Researcher: How does a small helical binder cover a surface where greasy side chains lie right beside arginines and glutamates, whose charges are costly to bury without partners? The site belongs to a DNA-binding MarR family transcriptional regulator.

The target sequence is: MNAQRSVELTHDELVRETLLALRSLTDSLDRMHGVLKDAMGMNGTDLAALRMMVIREERGESVSPHDVARHLHISTASTTKLLDRLTTAGFVERHLHPHDRRARVVVLTKSLRQTFGQHFGTRMSPIREVVEQYDDRELGIIERFLSELSERIEGVE

The starting minibinder, of 63 residues, is: DDDDEEELYFRYFLLTVLAKRSEELRNDPRVRRRFEEYERRTSPRRRREAEIDAALFLVFFPP

Folding the sequences together gives this model.
Amino acid sequence: MNAQRSVELTHDELVRETLLALRSLTDSLDRMHGVLKDAMGMNGTDLAALRMMVIREERGESVSPHDVARHLHISTASTTKLLDRLTTAGFVERHLHPHDRRARVVVLTKSLRQTFGQHFGTRMSPIREVVEQYDDRELGIIERFLSELSERIEGVE
Amino acid sequence: DDDDEEELYFRYFLLTVLAKRSEELRNDPRVRRRFEEYERRTSPRRRREAEIDAALFLVFFPP
């Protein structure tokens, strides 16, 4: 660790510090992903279900439990458990289907928005401020570095 | 009013995320019409915030 020479790093030191910063950022992103999922009480399958429901809602389409099961490629039993979990969390409601009394329509609630705002939104403001501190030239260089590195990594897979 | 503004922000944010992840949604006229409606009704400041927050969402929740 080169904690003493924060102002005047050699080129080799800057290269190493940049790569170590990238690793540190990756670790921080993984932790934040877990923190957000835990805070909102949702696993990856829950998020996939909610995403599908948002898409259907914006298309003006209703969502049934069968639609959820089909989209996620999971059993009826697993779908019921998922919907029960999301209902208990207050993120969805289930209503009687208007044309098939054996079926339910699943809808998103305002509580989902409030929970998302409470946990995701509040954490994003300080992160957004960091990104906004950089000027256009600096952001252009950073974006190019990240994009070129990503493309090269994908090219050597 | 304030609740309505936050709902518009949330909807615009979600559609921004979804459009980045799905070419099918970007090209769906029903979704595009709703996206444009939310865009018009959301203040310029909140739109910018939603767009940045959508990018951050994609960083924290990869496909």

Modeller: It offers both kinds of chemistry. Binder helices 1 to 3 meet the target stretch from Arg51 to Glu61, and helix 1 also reaches target Arg113 and Phe116. Helix 4 and the following loop cover a largely hydrophobic region that includes target Leu36, Phe120 and Met124. Every verdict on binding here is computed from the interfaces of predicted structures, with nothing measured.

Researcher: What does the first step, V31I in binder helix 3, do?

Modeller: The modelled interaction gets stronger. Val31 only grazes target Glu58 and Arg59, whereas Ile31 rests against both. Charged side chains have hydrocarbon stems, and the extra carbon probably helps reach them. This design becomes the parent, the best so far and the basis for the next replacement.

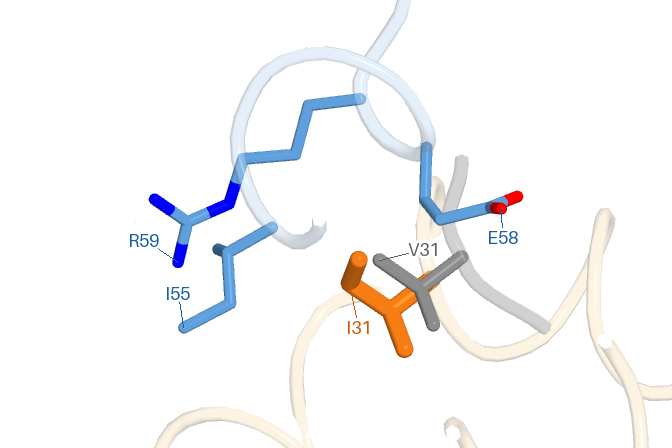
V31I is shown beside target Ile55, Glu58 and Arg59, with the old side chain gray, the new one orange and target residues blue. These views use one predicted model apiece and draw its polar contacts as dashes; a bond that most other predictions lack is treated as absent in the text.

Researcher: What about Y38M/V59R, in helices 3 and 4?

Modeller: The predicted interaction is far weaker, so the parent stays. Binder Tyr38 normally hydrogen-bonds to target Glu58, and Val59 lies against target Leu29. The variant cannot be placed reliably, so its contacts are unknown. Losing a hydrogen bond and putting a charge beside a leucine could both hurt.

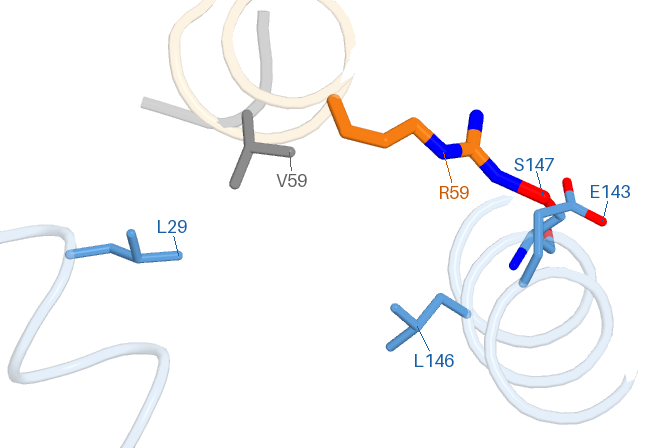
V59R is shown with target Leu29, Glu143, Leu146 and Ser147.

Researcher: How does F10E/L14I, in helix 1, fare?

Modeller: It weakens the modelled interaction and is dropped. Binder Phe10 nestles against target Leu112, Arg113 and Phe116, while Glu10 keeps Arg113 but trades the hydrophobic partners for Gln114 and Gly117. Binder position 14 switches from target Val54 to Arg113, and binder Arg11 comes close to that same positive charge. This suggests a shifted helix, though the step cannot separate the two replacements.

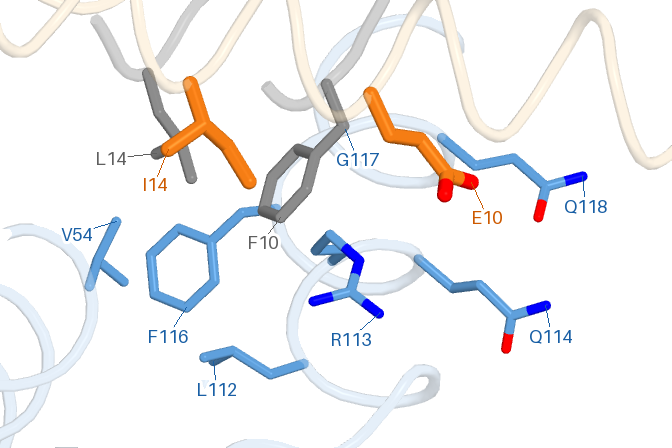
F10E/L14I is shown with target residues including Val54, Leu112, Arg113 and Phe116.

Researcher: And E6Q/D53W, in helices 1 and 4?

Modeller: Predicted binding is about the same, and the parent is retained. Binder Gln6 stays against target Arg113 and adds a hydrogen bond. Trp53 gives up the aspartate's salt bridge to target Arg128 and spreads over Phe120, Gly121, Met124, Ser125 and Arg128. Other contacts disappear, including binder Phe13 with target Phe120, so gains and losses may cancel.

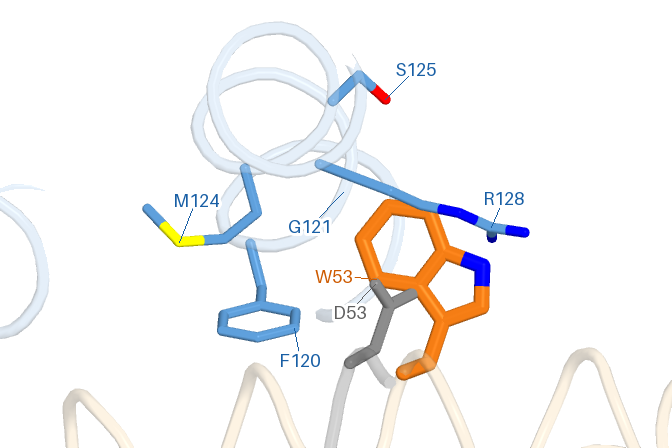
D53W is shown with target Phe120, Gly121, Met124, Ser125 and Arg128.

Researcher: What happens with F10L/L15H, both in helix 1?

Modeller: The modelled interaction gets weaker, and neither is kept. Leu10 touches target Arg113 and Gly117 but misses Leu112 and Phe116, which the phenyl ring reaches. His15 has no steady partner, whereas Leu15 leans on target Glu58. Binder Arg11 again approaches target Arg113. Either replacement could be responsible.

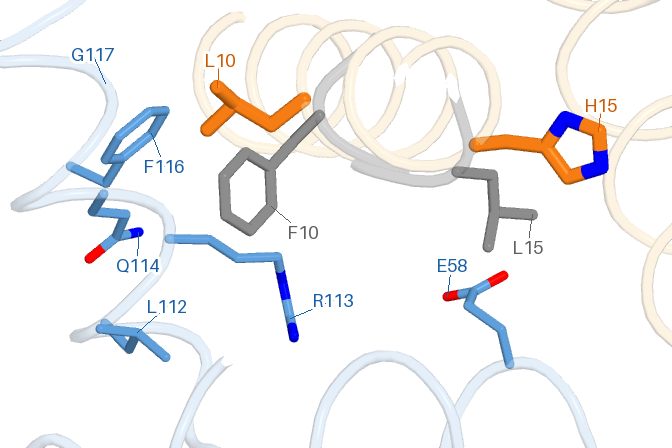
F10L/L15H is shown with target residues including Glu58, Leu112, Arg113 and Phe116.

Researcher: What comes of R21E/D53Y, in helices 1 and 4?

Modeller: This pair strengthens the modelled interaction and gives the new parent. Binder Arg21 sits near target Arg51, like charge against like, and Glu21 makes a salt bridge there instead. Tyr53 exchanges the salt bridge with target Arg128 for contact with Phe120, Met124 and Arg128. A few contacts lapse, such as binder Ile52 with target Glu132. Both charge matching and aromatic coverage plausibly help, but neither is isolated.

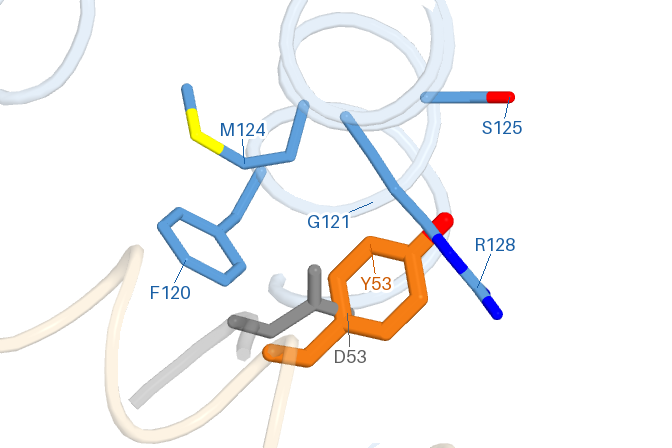
D53Y is shown with target residues including Phe120, Met124 and Arg128.

Researcher: What does F10H do in helix 1?

Modeller: The computed interaction becomes much weaker, so Phe10 stays. Histidine retains target Arg113 but loses Leu112 and Phe116. Binder Asp3 also loses its salt bridge to Arg113, while binder Arg11 moves up against that arginine. A smaller, more polar ring apparently cannot stand in for phenylalanine.

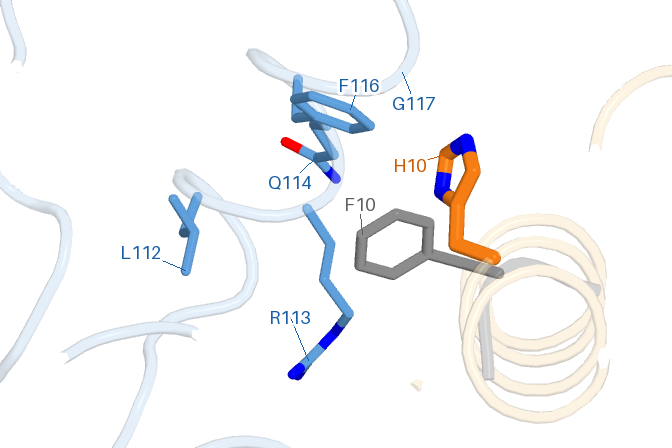
F10H is shown with target residues including Leu112, Arg113 and Phe116.

Researcher: And L14I on its own, in the same helix?

Modeller: There is little change in predicted strength, and Leu14 is retained. Either side chain rests on target Val54, with some reshuffling of nearby contacts. That points to F10E as the likelier cause of the earlier F10E/L14I setback, although the parent differs.

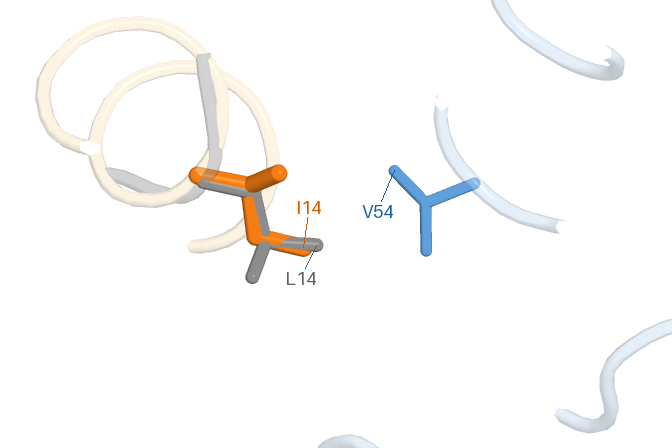
L14I is shown with target Val54.

Researcher: How about D3T/L15T, also in helix 1?

Modeller: The modelled interaction holds about level, and the parent stands. Thr3 only brushes target Arg113, where Asp3 forms salt bridges with Lys110 and Arg113. Thr15 preserves the leucine's contact with target Glu58. Those bridges near the binder's end may contribute little, as is common where water competes for the charges.

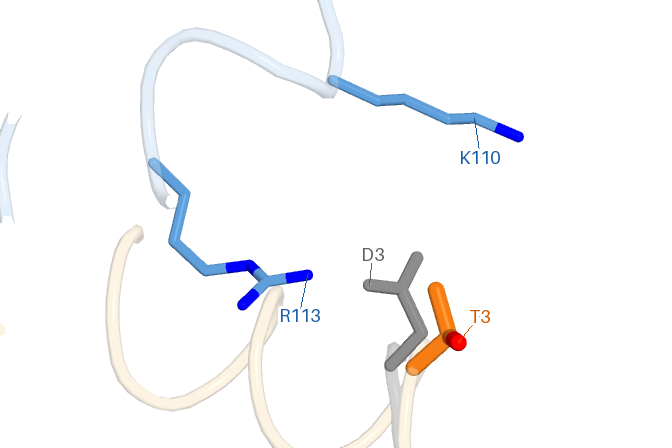
D3T is shown with target Lys110 and Arg113.

Researcher: What is the result of F10I?

Modeller: Predicted binding weakens, and the replacement is discarded. Ile10 touches only target Arg113, losing Leu112 and Phe116. Binder Asp3 loses its salt bridges, and binder Arg11 again crowds Arg113. Hydrophobicity alone seems insufficient here, and the reach and flat face of phenylalanine probably matter too.

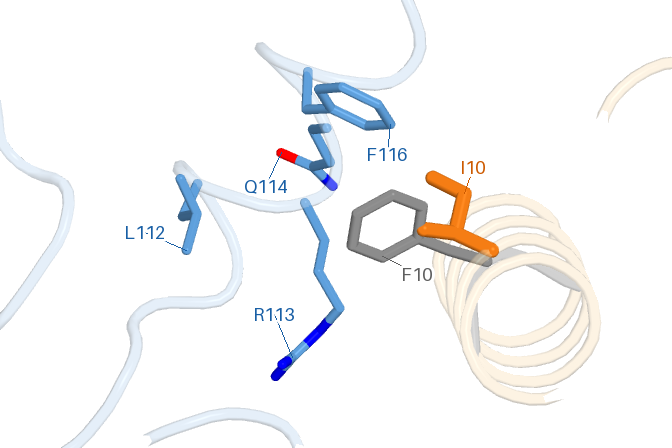
F10I is shown with target Leu112, Arg113, Gln114 and Phe116.

Researcher: What about E6Q alone, in helix 1?

Modeller: It leaves the modelled interaction essentially unchanged and is not carried forward. Both glutamate and glutamine lie against target Arg113, and glutamine adds a hydrogen bond. That bond may simply compensate for giving up a negative charge near an arginine.

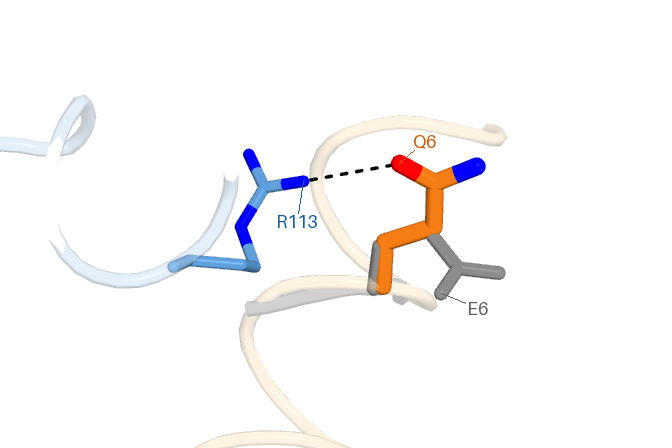
E6Q is shown with target Arg113.

Researcher: What follows from D28Q/F61N, both in binder loops?

Modeller: The interaction is predicted to be weaker, so both are dropped. Gln28 makes a hydrogen bond to target Arg59 in place of a salt bridge. Binder Phe61 sits against target His33, Leu36 and Leu47, with a backbone hydrogen bond to Arg51, while Asn61 merely skims His33, Leu36 and Phe120. Uncovering that hydrophobic patch is a plausible cost, but the lost salt bridge may share the blame.

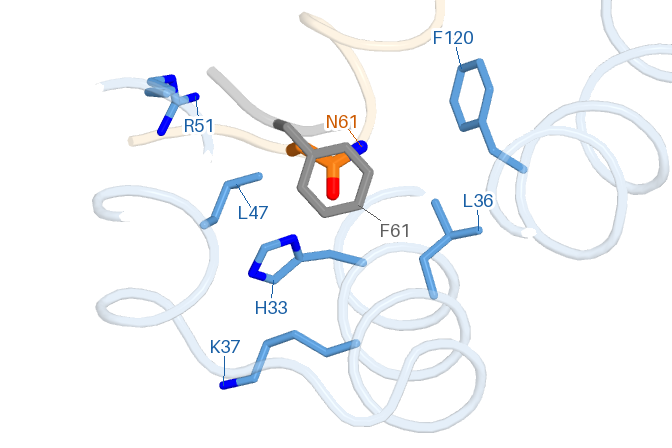
F61N is shown with target residues including His33, Leu36, Leu47 and Arg51.

Researcher: And L25I/V59I, in helices 2 and 4?

Modeller: The modelled interaction grows stronger, making this the parent. Ile25 touches target Ile55 just as leucine does, and Ile59 has less contact with target Leu29 than valine, so the direct contacts do not explain the gain. Elsewhere, binder Phe13, Ile31 and Glu49 pick up target Phe116, Ile55 and Arg128 respectively, while binder Phe60 and Phe61 shed some contact. A subtle resettling may be responsible.

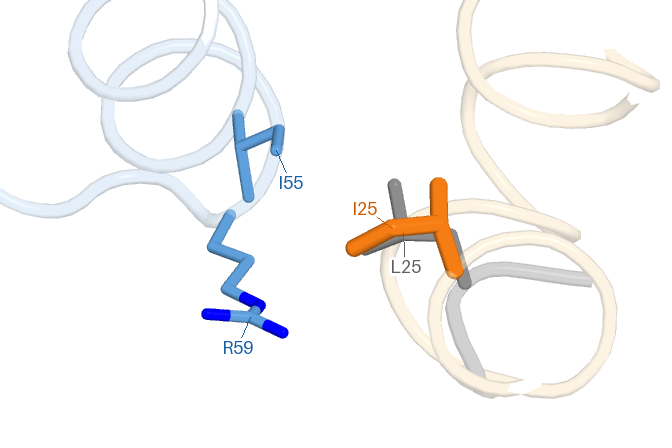
L25I is shown with target Ile55 and Arg59.

Researcher: How does L15K/R30E, in helices 1 and 3, turn out?

Modeller: Predicted binding is far weaker, and the parent stays. Binder Leu15 rests on target Glu58, and binder Arg30 lies along target Arg59 while forming a salt bridge with target Glu61. Neither new residue finds a steady partner. Lysine near a glutamate and glutamate near an arginine look complementary, but those pairs do not form, and existing contacts are lost.

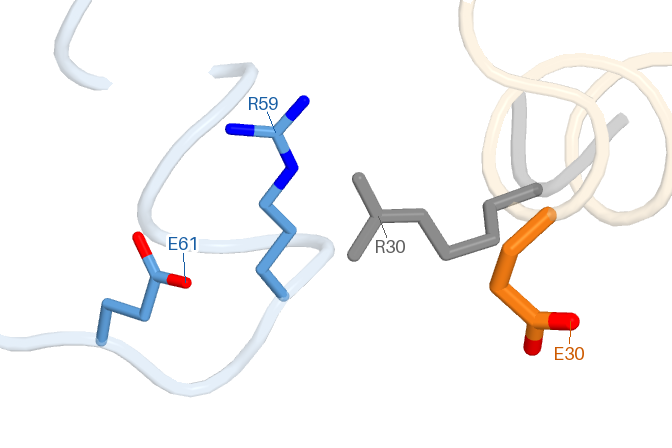
R30E is shown with target Arg59 and Glu61.

Researcher: What about I25L/Y38M, in helices 2 and 3?

Modeller: The modelled interaction weakens, so neither is adopted. Leu25 still touches target Ile55, but binder Ile31 no longer does. Met38 hardly reaches target Glu58 and lacks the hydroxyl that lets tyrosine hydrogen-bond to it. Both steps containing Y38M lose ground, which suggests the tyrosine is useful, though it is never replaced alone.

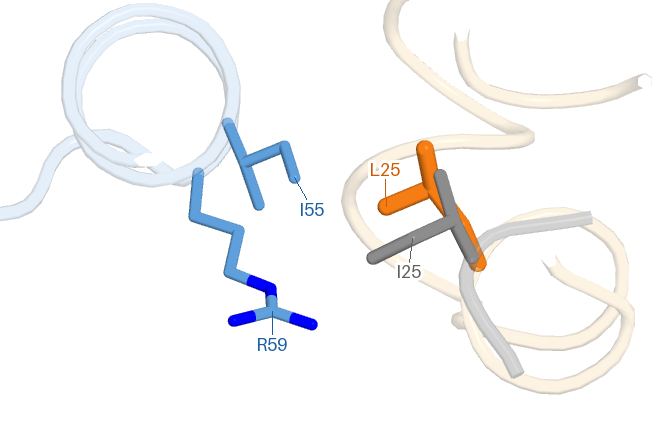
I25L is shown with target Ile55 and Arg59.

Researcher: What does L18E/F57W do, in helices 1 and 4?

Modeller: It gives a weaker computed interaction and is set aside. Glu18 gains a salt bridge to target Arg51 but lacks the leucine's contact with Val54. Trp57 keeps target Leu47, Phe116 and Phe120 and adds Met40. Meanwhile, target Arg51 loses its close fit against binder Glu21 and its backbone hydrogen bond with binder Phe61. The new contacts may come at the expense of better ones.

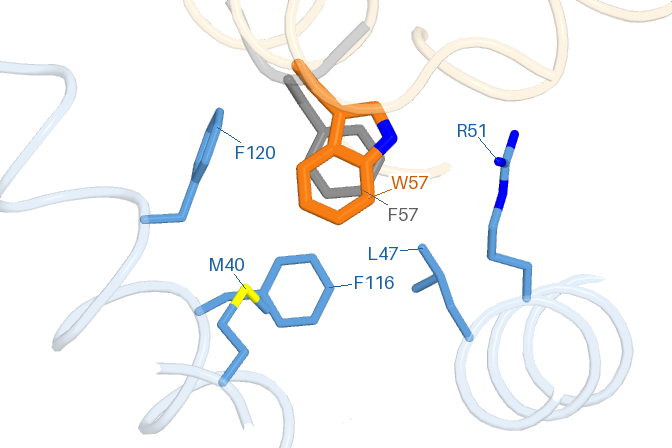
F57W is shown with target Met40, Leu47, Arg51, Phe116 and Phe120.

Researcher: And R30E/I31L, both in helix 3?

Modeller: The modelled interaction gets weaker, leaving the parent in place. Leu31 meets target Ile55, Glu58 and Arg59, as isoleucine does. Glu30 loses the salt bridge to target Glu61 and scarcely contacts Arg59. Since both steps containing R30E fare poorly, the arginine is probably worth its nearness to another positive charge, although an effect of leucine's shape cannot be excluded.

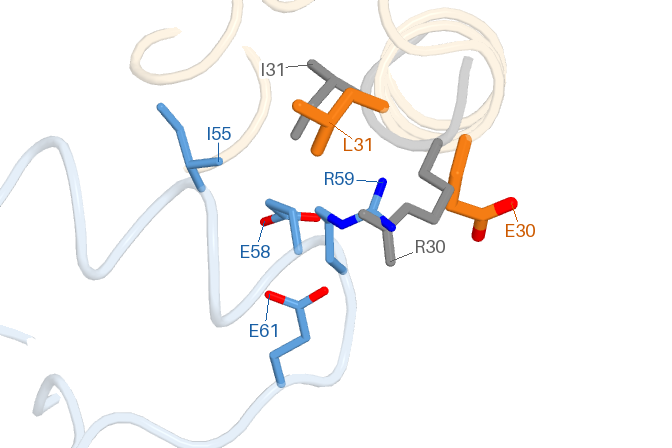
R30E/I31L is shown with target Ile55, Glu58, Arg59 and Glu61.

Researcher: Which design is best overall?

Modeller: The one carrying R21E/L25I/V31I/D53Y/V59I. Its interface is confidently predicted, and its modelled interaction is far stronger than that of the starting design.

Its sequence is: DDDDEEELYFRYFLLTVLAKESEEIRNDPRIRRRFEEYERRTSPRRRREAEIYAALFLIFFPP

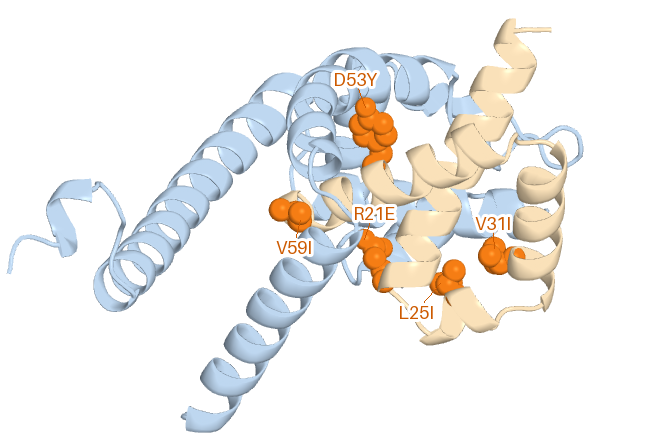
The whole final complex is shown with the target pale blue, the binder pale orange and the side chains that differ from the start as orange spheres.

Researcher: What does this target want from a binder?

Modeller: The predictions most clearly favor phenylalanine at binder position 10, against target Leu112, Arg113 and Phe116. They also favor isoleucine over valine at 31, along target Glu58 and Arg59. Both preferences have support from single replacements.

Paired replacements suggest the rest. The favored design covers the hydrophobic region around target Leu36, Leu47, Phe120 and Met124 with binder Tyr53, Phe57 and Phe61, alongside the unvaried Phe60. Binder Leu18 and Ile25 supply aliphatic contact with target Ile55. Among polar contacts, binder Glu21, Asp28, Arg30 and Tyr38 pair with target Arg51, Arg59, Glu61 and Glu58 respectively. Binder positions 3, 6 and 14 appear to tolerate modest changes.

The predictions argue against smaller or more polar residues at 10 and, less directly, against a small polar residue at 61, glutamate at 30, or charges at 15, 18 and 59. An added hydrogen bond, salt bridge or larger ring does not by itself promise stronger predicted binding, so each needs weighing against the contacts it displaces.